# Recognizing an arginine-rich surface on a DUF4186 protein

The site on this DUF4186 domain-containing protein from Alphaproteobacteria poses a mixed chemical problem. Its many arginines and lysines call for polar partners, while its proline-rich loops offer nonpolar rings and exposed backbone. A binder must accommodate both, largely on segments without regular structure.

Target sequence: MPEFQKPAPLDIKCTSTDCDNDLHCFKQLKKMTPDQRGKCRSCGADLVDWKRLHRRNKGDAAHTFEALQHELIRHHFFHRPVDEQAMRHAQRKGRIALKGAARDRLGKYLAVAEPPRDGRQTPLEGNAIYYAQHATATCCRTCLQYWHNIPKGRPLTAEEFDYCTSLVDLFLDEKLPDLADEPMKVPPRPRGLPPEPEGPHP

The starting design, a three-helix minibinder of 72 residues: QSEEELEEAYEEVQIFAQDIYDDYKDDEDYDEEQIERLVLERALKYYGVKSSEEYKFFKRVAKELAKELYNQ

The predicted pose of the binder on its target:
């Protein structure tokens, strides 16, 4: 019985943990008491200086990036090289246009009061901007709320939007340090469709 | 394939198509055919497509969506 069941795009989910290796998830559960909020939802580890992080100080980005890496999903995107499609896209855009595209995407899919994707996850591969959004917790309004103290339900302020953009820009600079400012002449992918599979195996 | 499963898949591919179009719409070397290819490739990977029936569905959907995006 063929079904359009989506496989997990990664080995991990946004709430996955591996607490034995110090990789956690701080997304709140509805039943958490105030004392439990801000601690790992699986093991209770208290690893993040939320007061400092919630000040949203651009000059404190190194602290913010280190804190983000305590969360398994963020750690994954900080340390996994961008995939081939994402690298080709970045090279064809160049750093300046890539950052412009990042700003445009954040404006369209994050900054509005009710983003048009009805809570659908930022894609997990194919564009370096997606890596940046997942790593910096600028991927959805739920992540903005608990990581950056930016509430859901209203548009981002200009200051909030500028902060989100600054984290993404910094991540892209660190992730792609050798990316040229201007577009590179990287050939487009070959034309023609991917081959039809030979058929299902019973 | 229930009609509901096909409709859900179509909606998901619409999201892929919009993302891919947004990524490449300003790239002069990428046209409707290239976007169709990228949309189909992502859908085949996302759904782990192994059957000709599923392939044909996604091929038709990718073609339609790429056409719509480039003619809007």
């Amino acid at each position: 019985m063929p079904e359009f069941q989506k496989p997990a795009p990664l080995d991990i989910k946004c709430t996955s943990t591996d607490c034995d290796n110090d990789l956690h998830c701080f997304k709140q559960l509805k039943k958490m008491t105030p004392d439990q909020r801000g601690k790992c939802r699986s093991c209770g580890a208290d690893l993040v200086d939320w007061k400092r992080l919630h000040r949203r100080n651009k000059g404190d980005a190194a602290h913010t990036f280190e804190a983000l890496q305590h969360e398994l999903i963020r750690h994954h995107f900080f340390h996994r090289p961008v995939d081939e499609q994402a690298m080709r896209h970045a090279q064809r855009k160049g750093r300046i246009a890539l950052k412009g595209a990042a700003r445009d995407r954040l404006g369209k899919y994050l900054a509005v009061a009710e983003p048009p994707r009805d809570g659908r996850q930022t894609p997990l591969e194919g564009n370096a901007i997606y890596y940046a959004q997942h790593a910096t917790a600028t991927c959805c309004r739920t992540c903005l709320q608990y990581w950056h103290n930016i509430p859901k339900g209203r548009p981002l302020t200009a200051e909030e939007f500028d902060y989100c953009t600054s984290l993404v820009d910094l991540f892209l600079d660190e992730k792609l340090p050798d990316l040229a400012d201007e577009p590179m002449k990287v050939p487009p992918r070959p034309r023609g469709l991917p081959p039809e599979p030979e058929g299902p195996h019973p | 394939q229930s009609e509901e499963e096909l409709e859900e898949a179509y909606e998901e591919v619409q999201i892929f198509a919009q993302d891919i179009y947004d990524d490449y719409k300003d790239d002069e070397d990428y046209d409707e055919e290239q976007i169709e290819r990228l949309v189909l490739e992502r859908a085949l990977k996302y759904y782990g497509v192994k059957s000709s029936e599923e392939y044909k569905f996604f091929k038709r959907v990718a073609k339609e969506l790429a056409k719509e995006l480039y003619n809007q």

Nothing here is measured in a laboratory: every structure and every outcome is a computed prediction. Each round makes replacements in the working design, the best binder so far, and is judged against it. Replaced positions always belong to the binder.

## The central loop and the target's ends

Round 1 changes Y to F at position 24, Y to E at position 30 and F to Q at position 57. Y24 rests on target H89, Y30 in the central loop on target R92 and P188, and F57 on target F4. With these replacements, the predicted association seems to deteriorate sharply. The variant has no reliable placement on the target. Lost aromatic packing is a plausible cause, though no single position can be blamed.

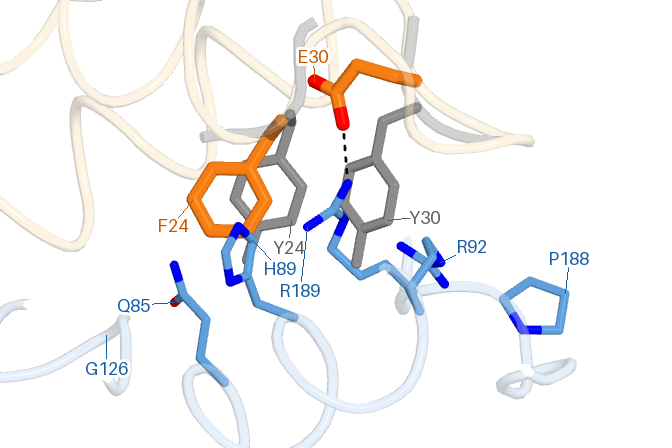
Y to F at position 24 and Y to E at position 30 near target H89, R92 and P188, with old side chains gray, new ones orange and target residues blue. Throughout, dashed lines are the polar contacts of just the one model drawn; the description keeps to bonds found in a majority of the models.

Round 2 changes Q to Y at position 1 and K to F at position 50. Q1 hydrogen-bonds to the backbone of target P2 and lies against F4, while K50 grazes target P197. The pair is worth a look, because it is predicted to impair binding. Both rings only brush the target, so they apparently fail to make up for the glutamine's contacts.

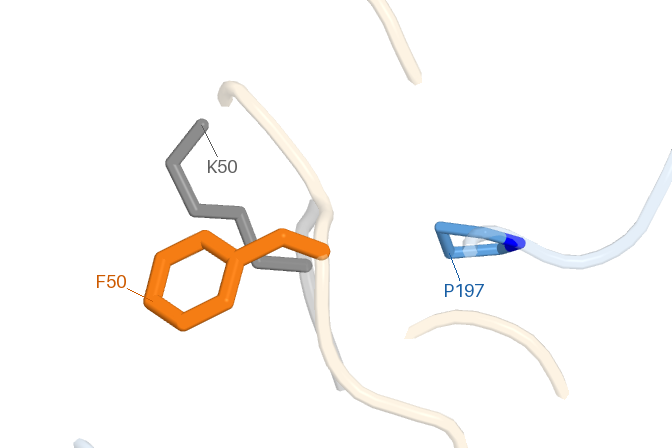
K to F at position 50, beside target P197.

Round 3 changes E to A at position 41 and S to K at position 52. E41 forms a salt bridge with target R189 and meets P194, while S52 hydrogen-bonds to target E196. These replacements within the binding region strongly disfavor predicted binding. A41 makes no lasting contact and K52 scarcely reaches E196, suggesting a weakened hold on the target's C-terminal tail.

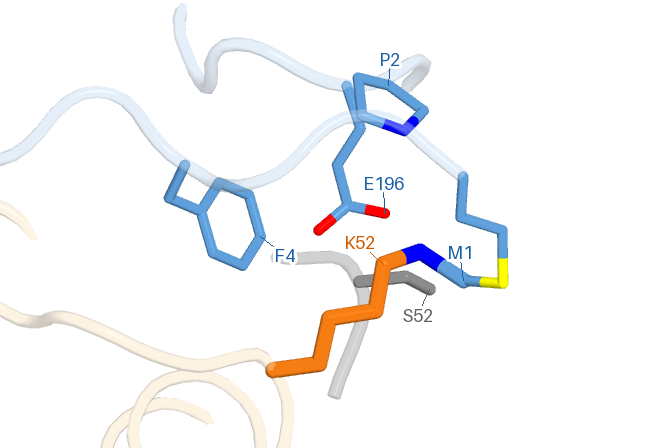
S to K at position 52, with target M1, P2, F4 and E196.

## Along the first and second helices

Round 4 changes I to T at position 20, a helix 1 residue without steady target contact. This replacement merits a flag: binding is predicted to be tighter than in the working design. T20 also stays clear of the target, so direct contacts do not explain the gain. It is carried forward.

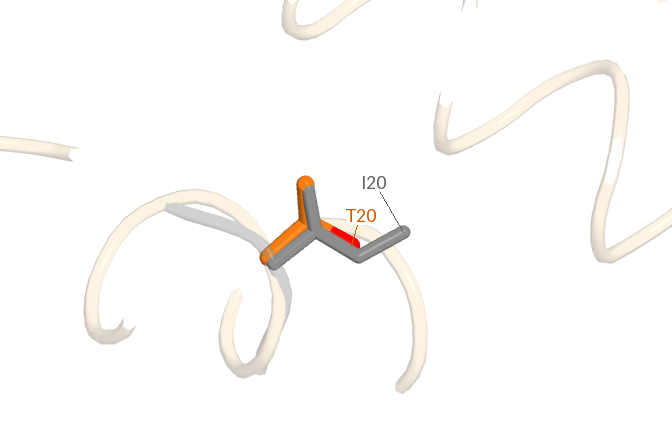
I to T at position 20, with no target residue close enough to draw.

Round 5 changes E to Y at position 33 and K to N at position 45, in helix 2. The old residues form salt bridges with target R191 and E125, respectively. The pair probably makes no difference to modelled binding and is not kept. Both new side chains merely skim the target, which suggests that neither bridge is essential.

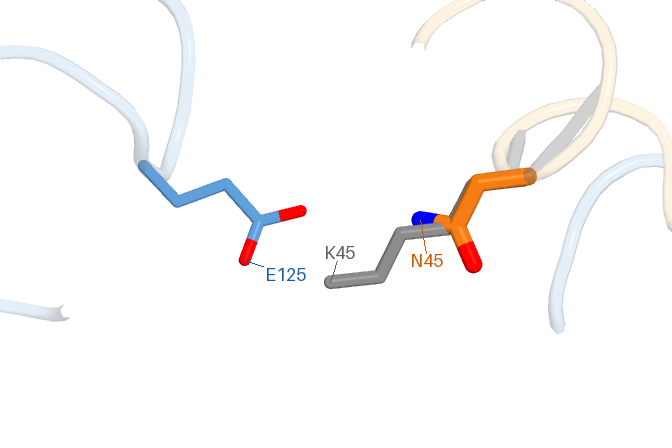
K to N at position 45, beside target E125.

Round 6 changes L to E at position 40, where helix 2 lies against target L193 and P194. The variant is expected to leave the binder much less able to bind. E40 finds no stable partner, the binder shifts, and its Q34 loses a hydrogen bond to the backbone of target R189. A carboxylate is presumably too costly to strip of water against this nonpolar patch.

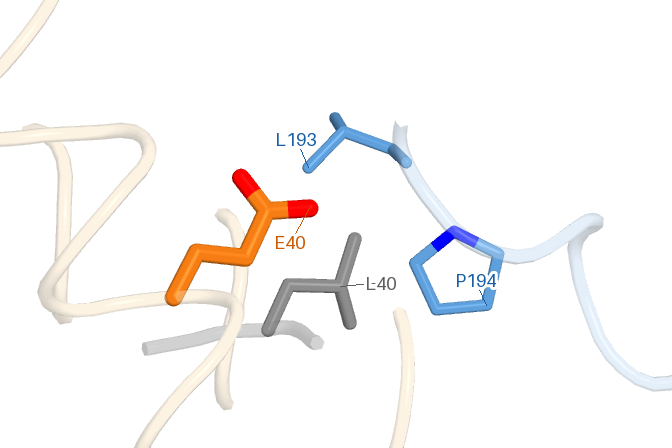
L to E at position 40, beside target L193 and P194.

Round 7 changes E to Q at position 12, D to Y at position 19 and Y to R at position 30. E12 pairs with target R120, and D19 with target R105 and R117. Y30, besides its packing, now hydrogen-bonds to the backbone of target R189. With these replacements, the computed association seems to deteriorate greatly. Q12 hydrogen-bonds to target R117 and the R120 backbone, and Y19 lies against target R105, Y109, Q121 and P123. R30 holds nothing, perhaps repelled by the nearby arginines.

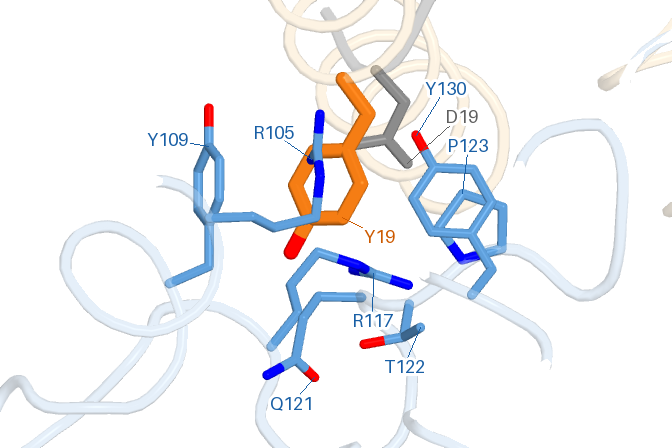
D to Y at position 19, among target R105, Y109, R117, Q121 and P123.

Round 8 changes Y to T at position 24 and L to V at position 40. Y24 contacts target H89, and L40 covers target L193 and P194. The pair deserves a look, because it severely impairs predicted binding. No dependable bound arrangement emerges. Shorter, beta-branched residues may reach less far and suit helices less well, although their separate effects are unknown.

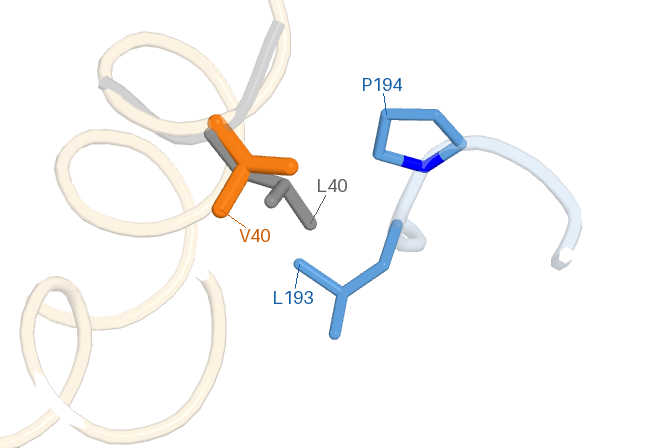
L to V at position 40 near target L193 and P194, with the variant laid onto the earlier design's pose.

## The first helix, the loop and the target's arginines

Round 9 changes Q to D at position 18 and Y to V at position 30. Q18 lightly touches target K108, Y109 and R117, while Y30 engages target R92, P188 and R189. These replacements within the binding region strongly disfavor modelled binding. D18 only grazes target Y109, V30 loses contact, and binder D29 and Q34 also give up contacts with the tail. Valine is probably too short to stand in for tyrosine.

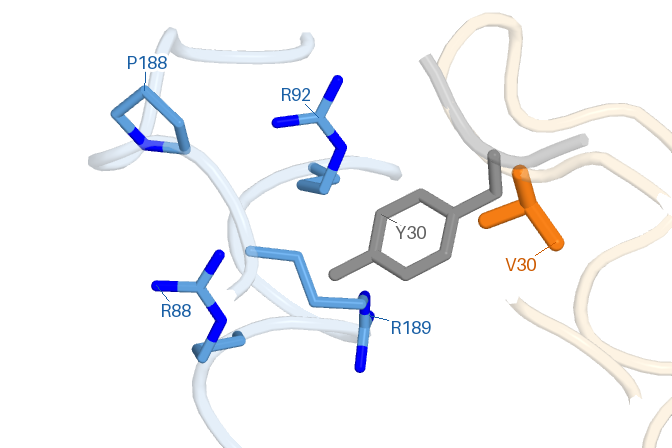
Y to V at position 30, among target R88, R92, P188 and R189.

Round 10 changes E to K at both positions 11 and 12, where each glutamate forms a salt bridge with target R120. The charge reversal merits a flag: predicted binding is probably looser than in the working design. Neither lysine settles on the target, and binder Y30 loses its hold on target P188 and R189. Repulsion in place of attraction is a likely reason.

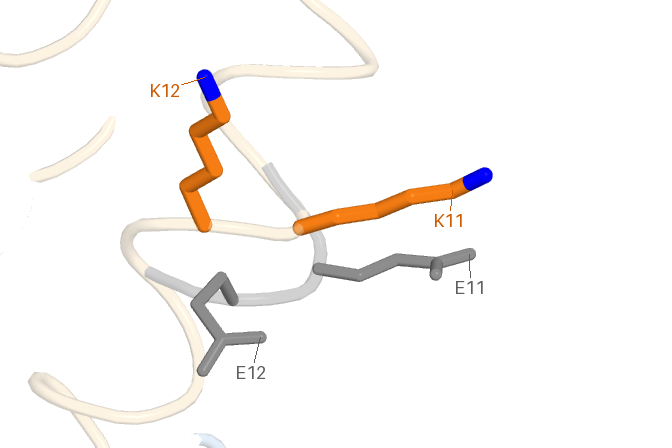
E to K at positions 11 and 12, with the old binder laid onto the new pose and no target residue close enough to draw.

Round 11 changes L to F at position 6, Y to K at position 30 and V to I at position 49. L6 sits against target F4, Y30 spans target R92, P188 and R189, and V49 has no regular partner. The set probably impairs binding, by a large computed margin. The binder cannot be placed with confidence. Losing Y30 would fit earlier rounds, but the other replacements may contribute.

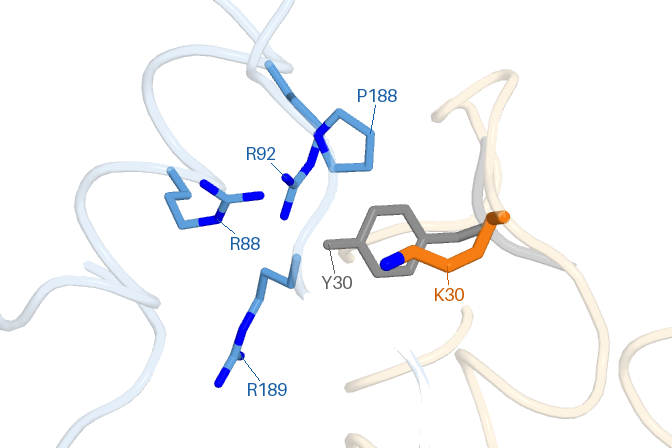
Y to K at position 30, among target R88, R92, P188 and R189.

Round 12 changes D to E at position 22 and Y to W at position 30. D22 pairs with target K108, and Y30 has the partners just described. The variant is thought to leave the binder far less able to bind in the prediction. Again no trustworthy complex emerges. Charge and aromatic character are both preserved, so exact size or hydrogen-bond geometry probably matters at one or both positions.

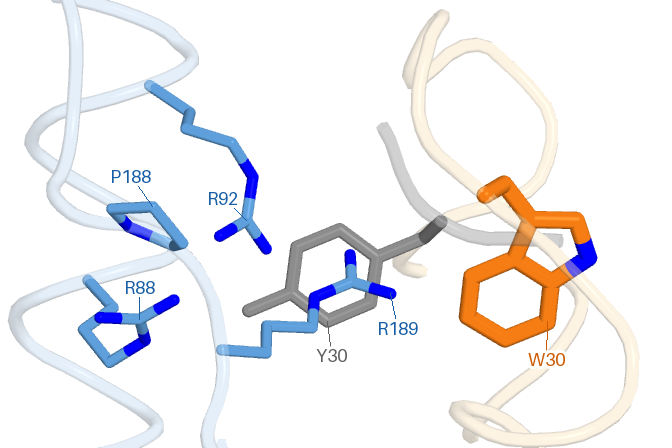
Y to W at position 30, among target R88, R92, P188 and R189.

## The helical faces and the rim of the interface

Round 13 changes I to W at position 15 and S to E at position 51. I15 leans on target R117 and R120, while S51, in a loop, brushes target P197. With these replacements, the predicted association seems to improve, and both are kept. W15 spreads over target Y109, P116 and R117, and E51 reaches target P200. The broad indole plausibly suits a surface of rings and arginine, though its effect is not isolated.

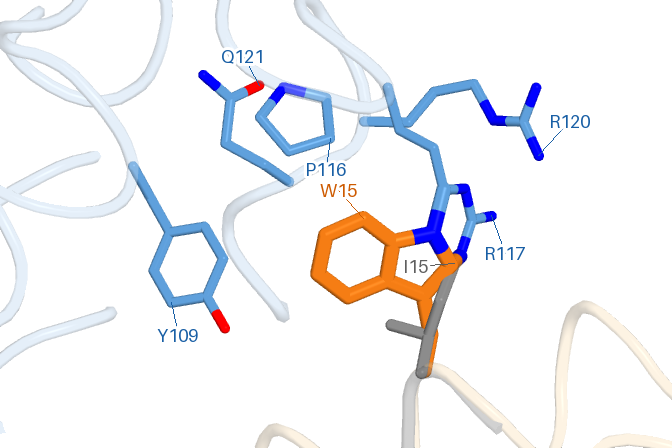
I to W at position 15, among target Y109, P116, R117, R120 and Q121.

Round 14 changes K to L at position 45 and E to I at position 53. K45 pairs with target E125, and E53 rests on target P2. The combination is worth examining, because it impairs computed binding. L45 loses contact, and I53 only skims target M1 and P2. Since round 5 tolerates losing the same bridge, the cost may lie at position 53 or in exposing nonpolar side chains.

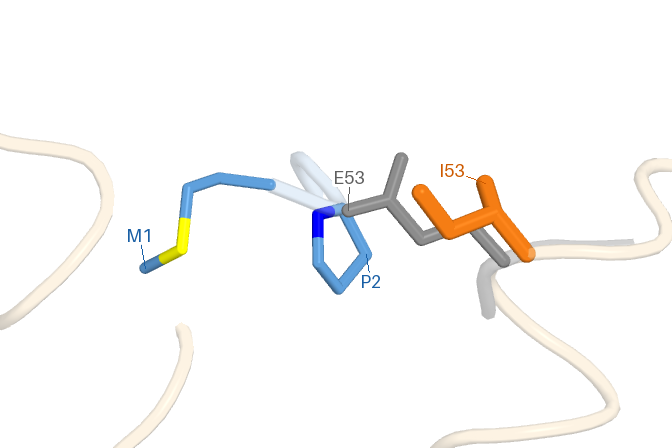
E to I at position 53, beside target M1 and P2.

Round 15 changes E to D at position 5, R to I at position 37 and K to R at position 56. E5 grazes target F4, and K56 target E196. R37 hydrogen-bonds to the backbone of target P190 and G192 but sits near the like charge of R189. Within the binding region, this set favors predicted binding, and it is carried forward. D5 remains marginal, I37 lies against target R191 and G192, and R56 forms a salt bridge with target E196. Relief of repulsion, the new bridge or both may be responsible.

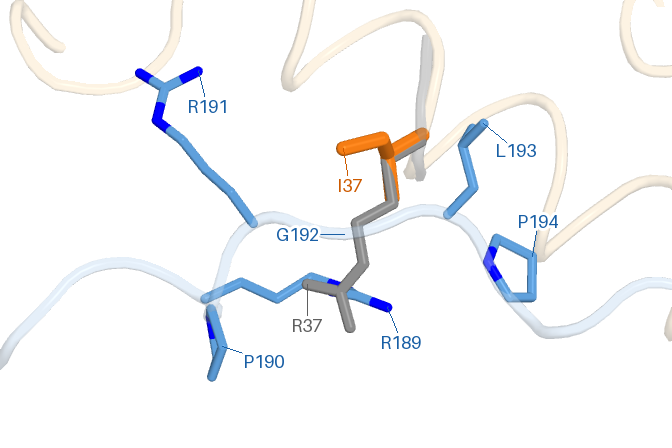
R to I at position 37, along target R189 to P194.

Round 16 changes E to A at position 54, where helix 3 meets target P2, E3 and F4. The point to flag is that predicted binding is probably indistinguishable from that of the working design, which stays unchanged. A54 still touches F4, and binder Y47 and E51 gain hydrogen bonds to the nearby target backbone, possibly compensating for the shorter side chain.

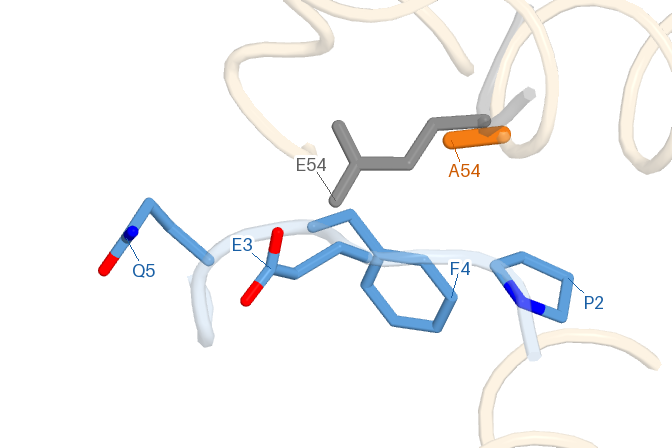
E to A at position 54, beside target P2, E3, F4 and Q5.

Round 17 changes D to N at position 23, G to K at position 48 and E to S at position 51. D23 hydrogen-bonds to target H89, N127 and Y130, G48 brushes target Q5, and E51 meets target P200. The set probably makes no difference to computed binding and is not adopted. N23 keeps those hydrogen bonds, K48 has no steady partner, and S51 grazes target P197. Position 23 apparently needs no charge, and the tolerated reversion at 51 hints that W15 matters more in round 13.

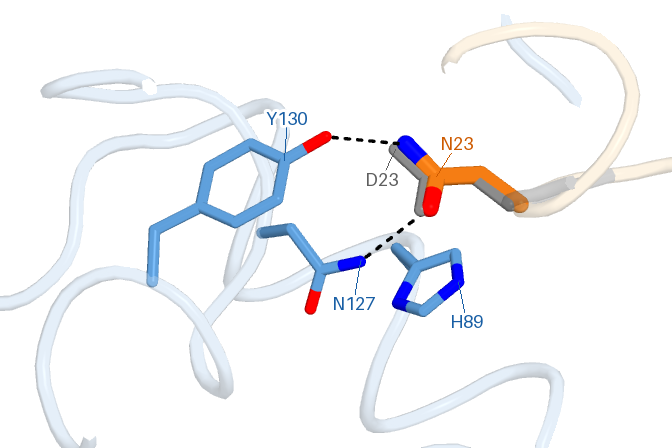
D to N at position 23, among target H89, N127 and Y130.

Round 18 changes D to N at position 19 and Q to L at position 34. D19 forms salt bridges with target R105 and R117, while Q34 hydrogen-bonds to the backbone of target R189 and touches R191. The variant is expected to leave the binder better able to bind, and both replacements are kept. N19 hydrogen-bonds to target R105 and meets P123, and L34 lies along target R189 and R191. Packing against arginine's hydrocarbon stem, with less charge to bury at position 19, may outweigh the lost polar contacts.

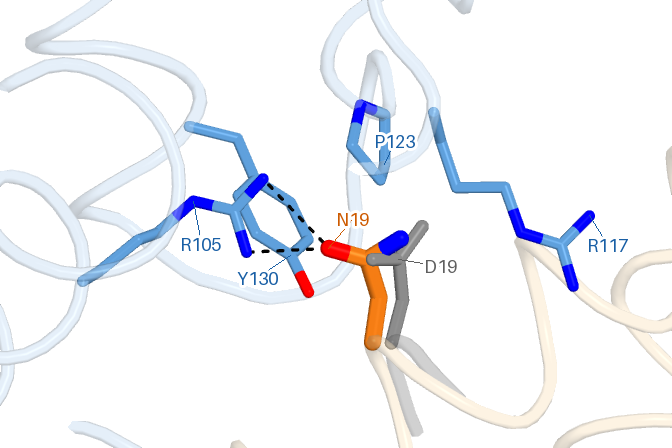
D to N at position 19, among target R105, R117, P123 and Y130.

## The whole interface

The best design overall comes from round 18 and is predicted to bind far better than the start, with a confidently modelled interface. Its new residues are D5, W15, N19, T20, L34, I37, E51 and R56.

Final sequence: QSEEDLEEAYEEVQWFAQNTYDDYKDDEDYDEELIEILVLERALKYYGVKESEEYRFFKRVAKELAKELYNQ

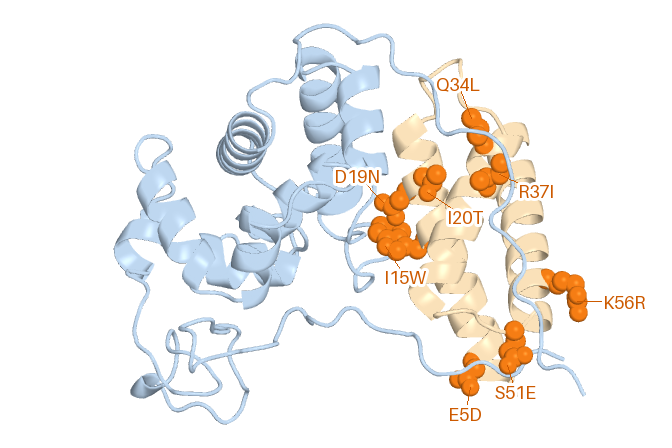
The final complex, with the target pale blue, the binder pale orange and side chains that differ from the start as orange spheres.

The predictions favor a binder that holds the target's tail from P188 to E196. L40 against target P194 has the most direct support. Tyrosine appears preferred at position 30, where it combines packing with a backbone hydrogen bond: every variant lacking it fares far worse, although each carries other replacements. Grouped changes also favor nonpolar side chains at 34 and 37, glutamate at 41 facing target R189, and S52 and R56 facing target E196.

On helix 1, the favored pattern is acidic residues at 11 and 12 near target R120, tryptophan at 15, and hydrogen-bonding side chains at 19 and 23, which need not be charged. Threonine is favored at 20 without an evident contact. Binder Y24 stays against target H89, and binder L6, F57 and F58 surround target F4.

The predictions argue against an acid at 40, against positive charges facing the target's arginines, and against shortening 24 and 40 together. They are more tolerant at 33 and 54. On this basic surface they favor selected salt bridges combined with close nonpolar packing, including packing against the arginines themselves.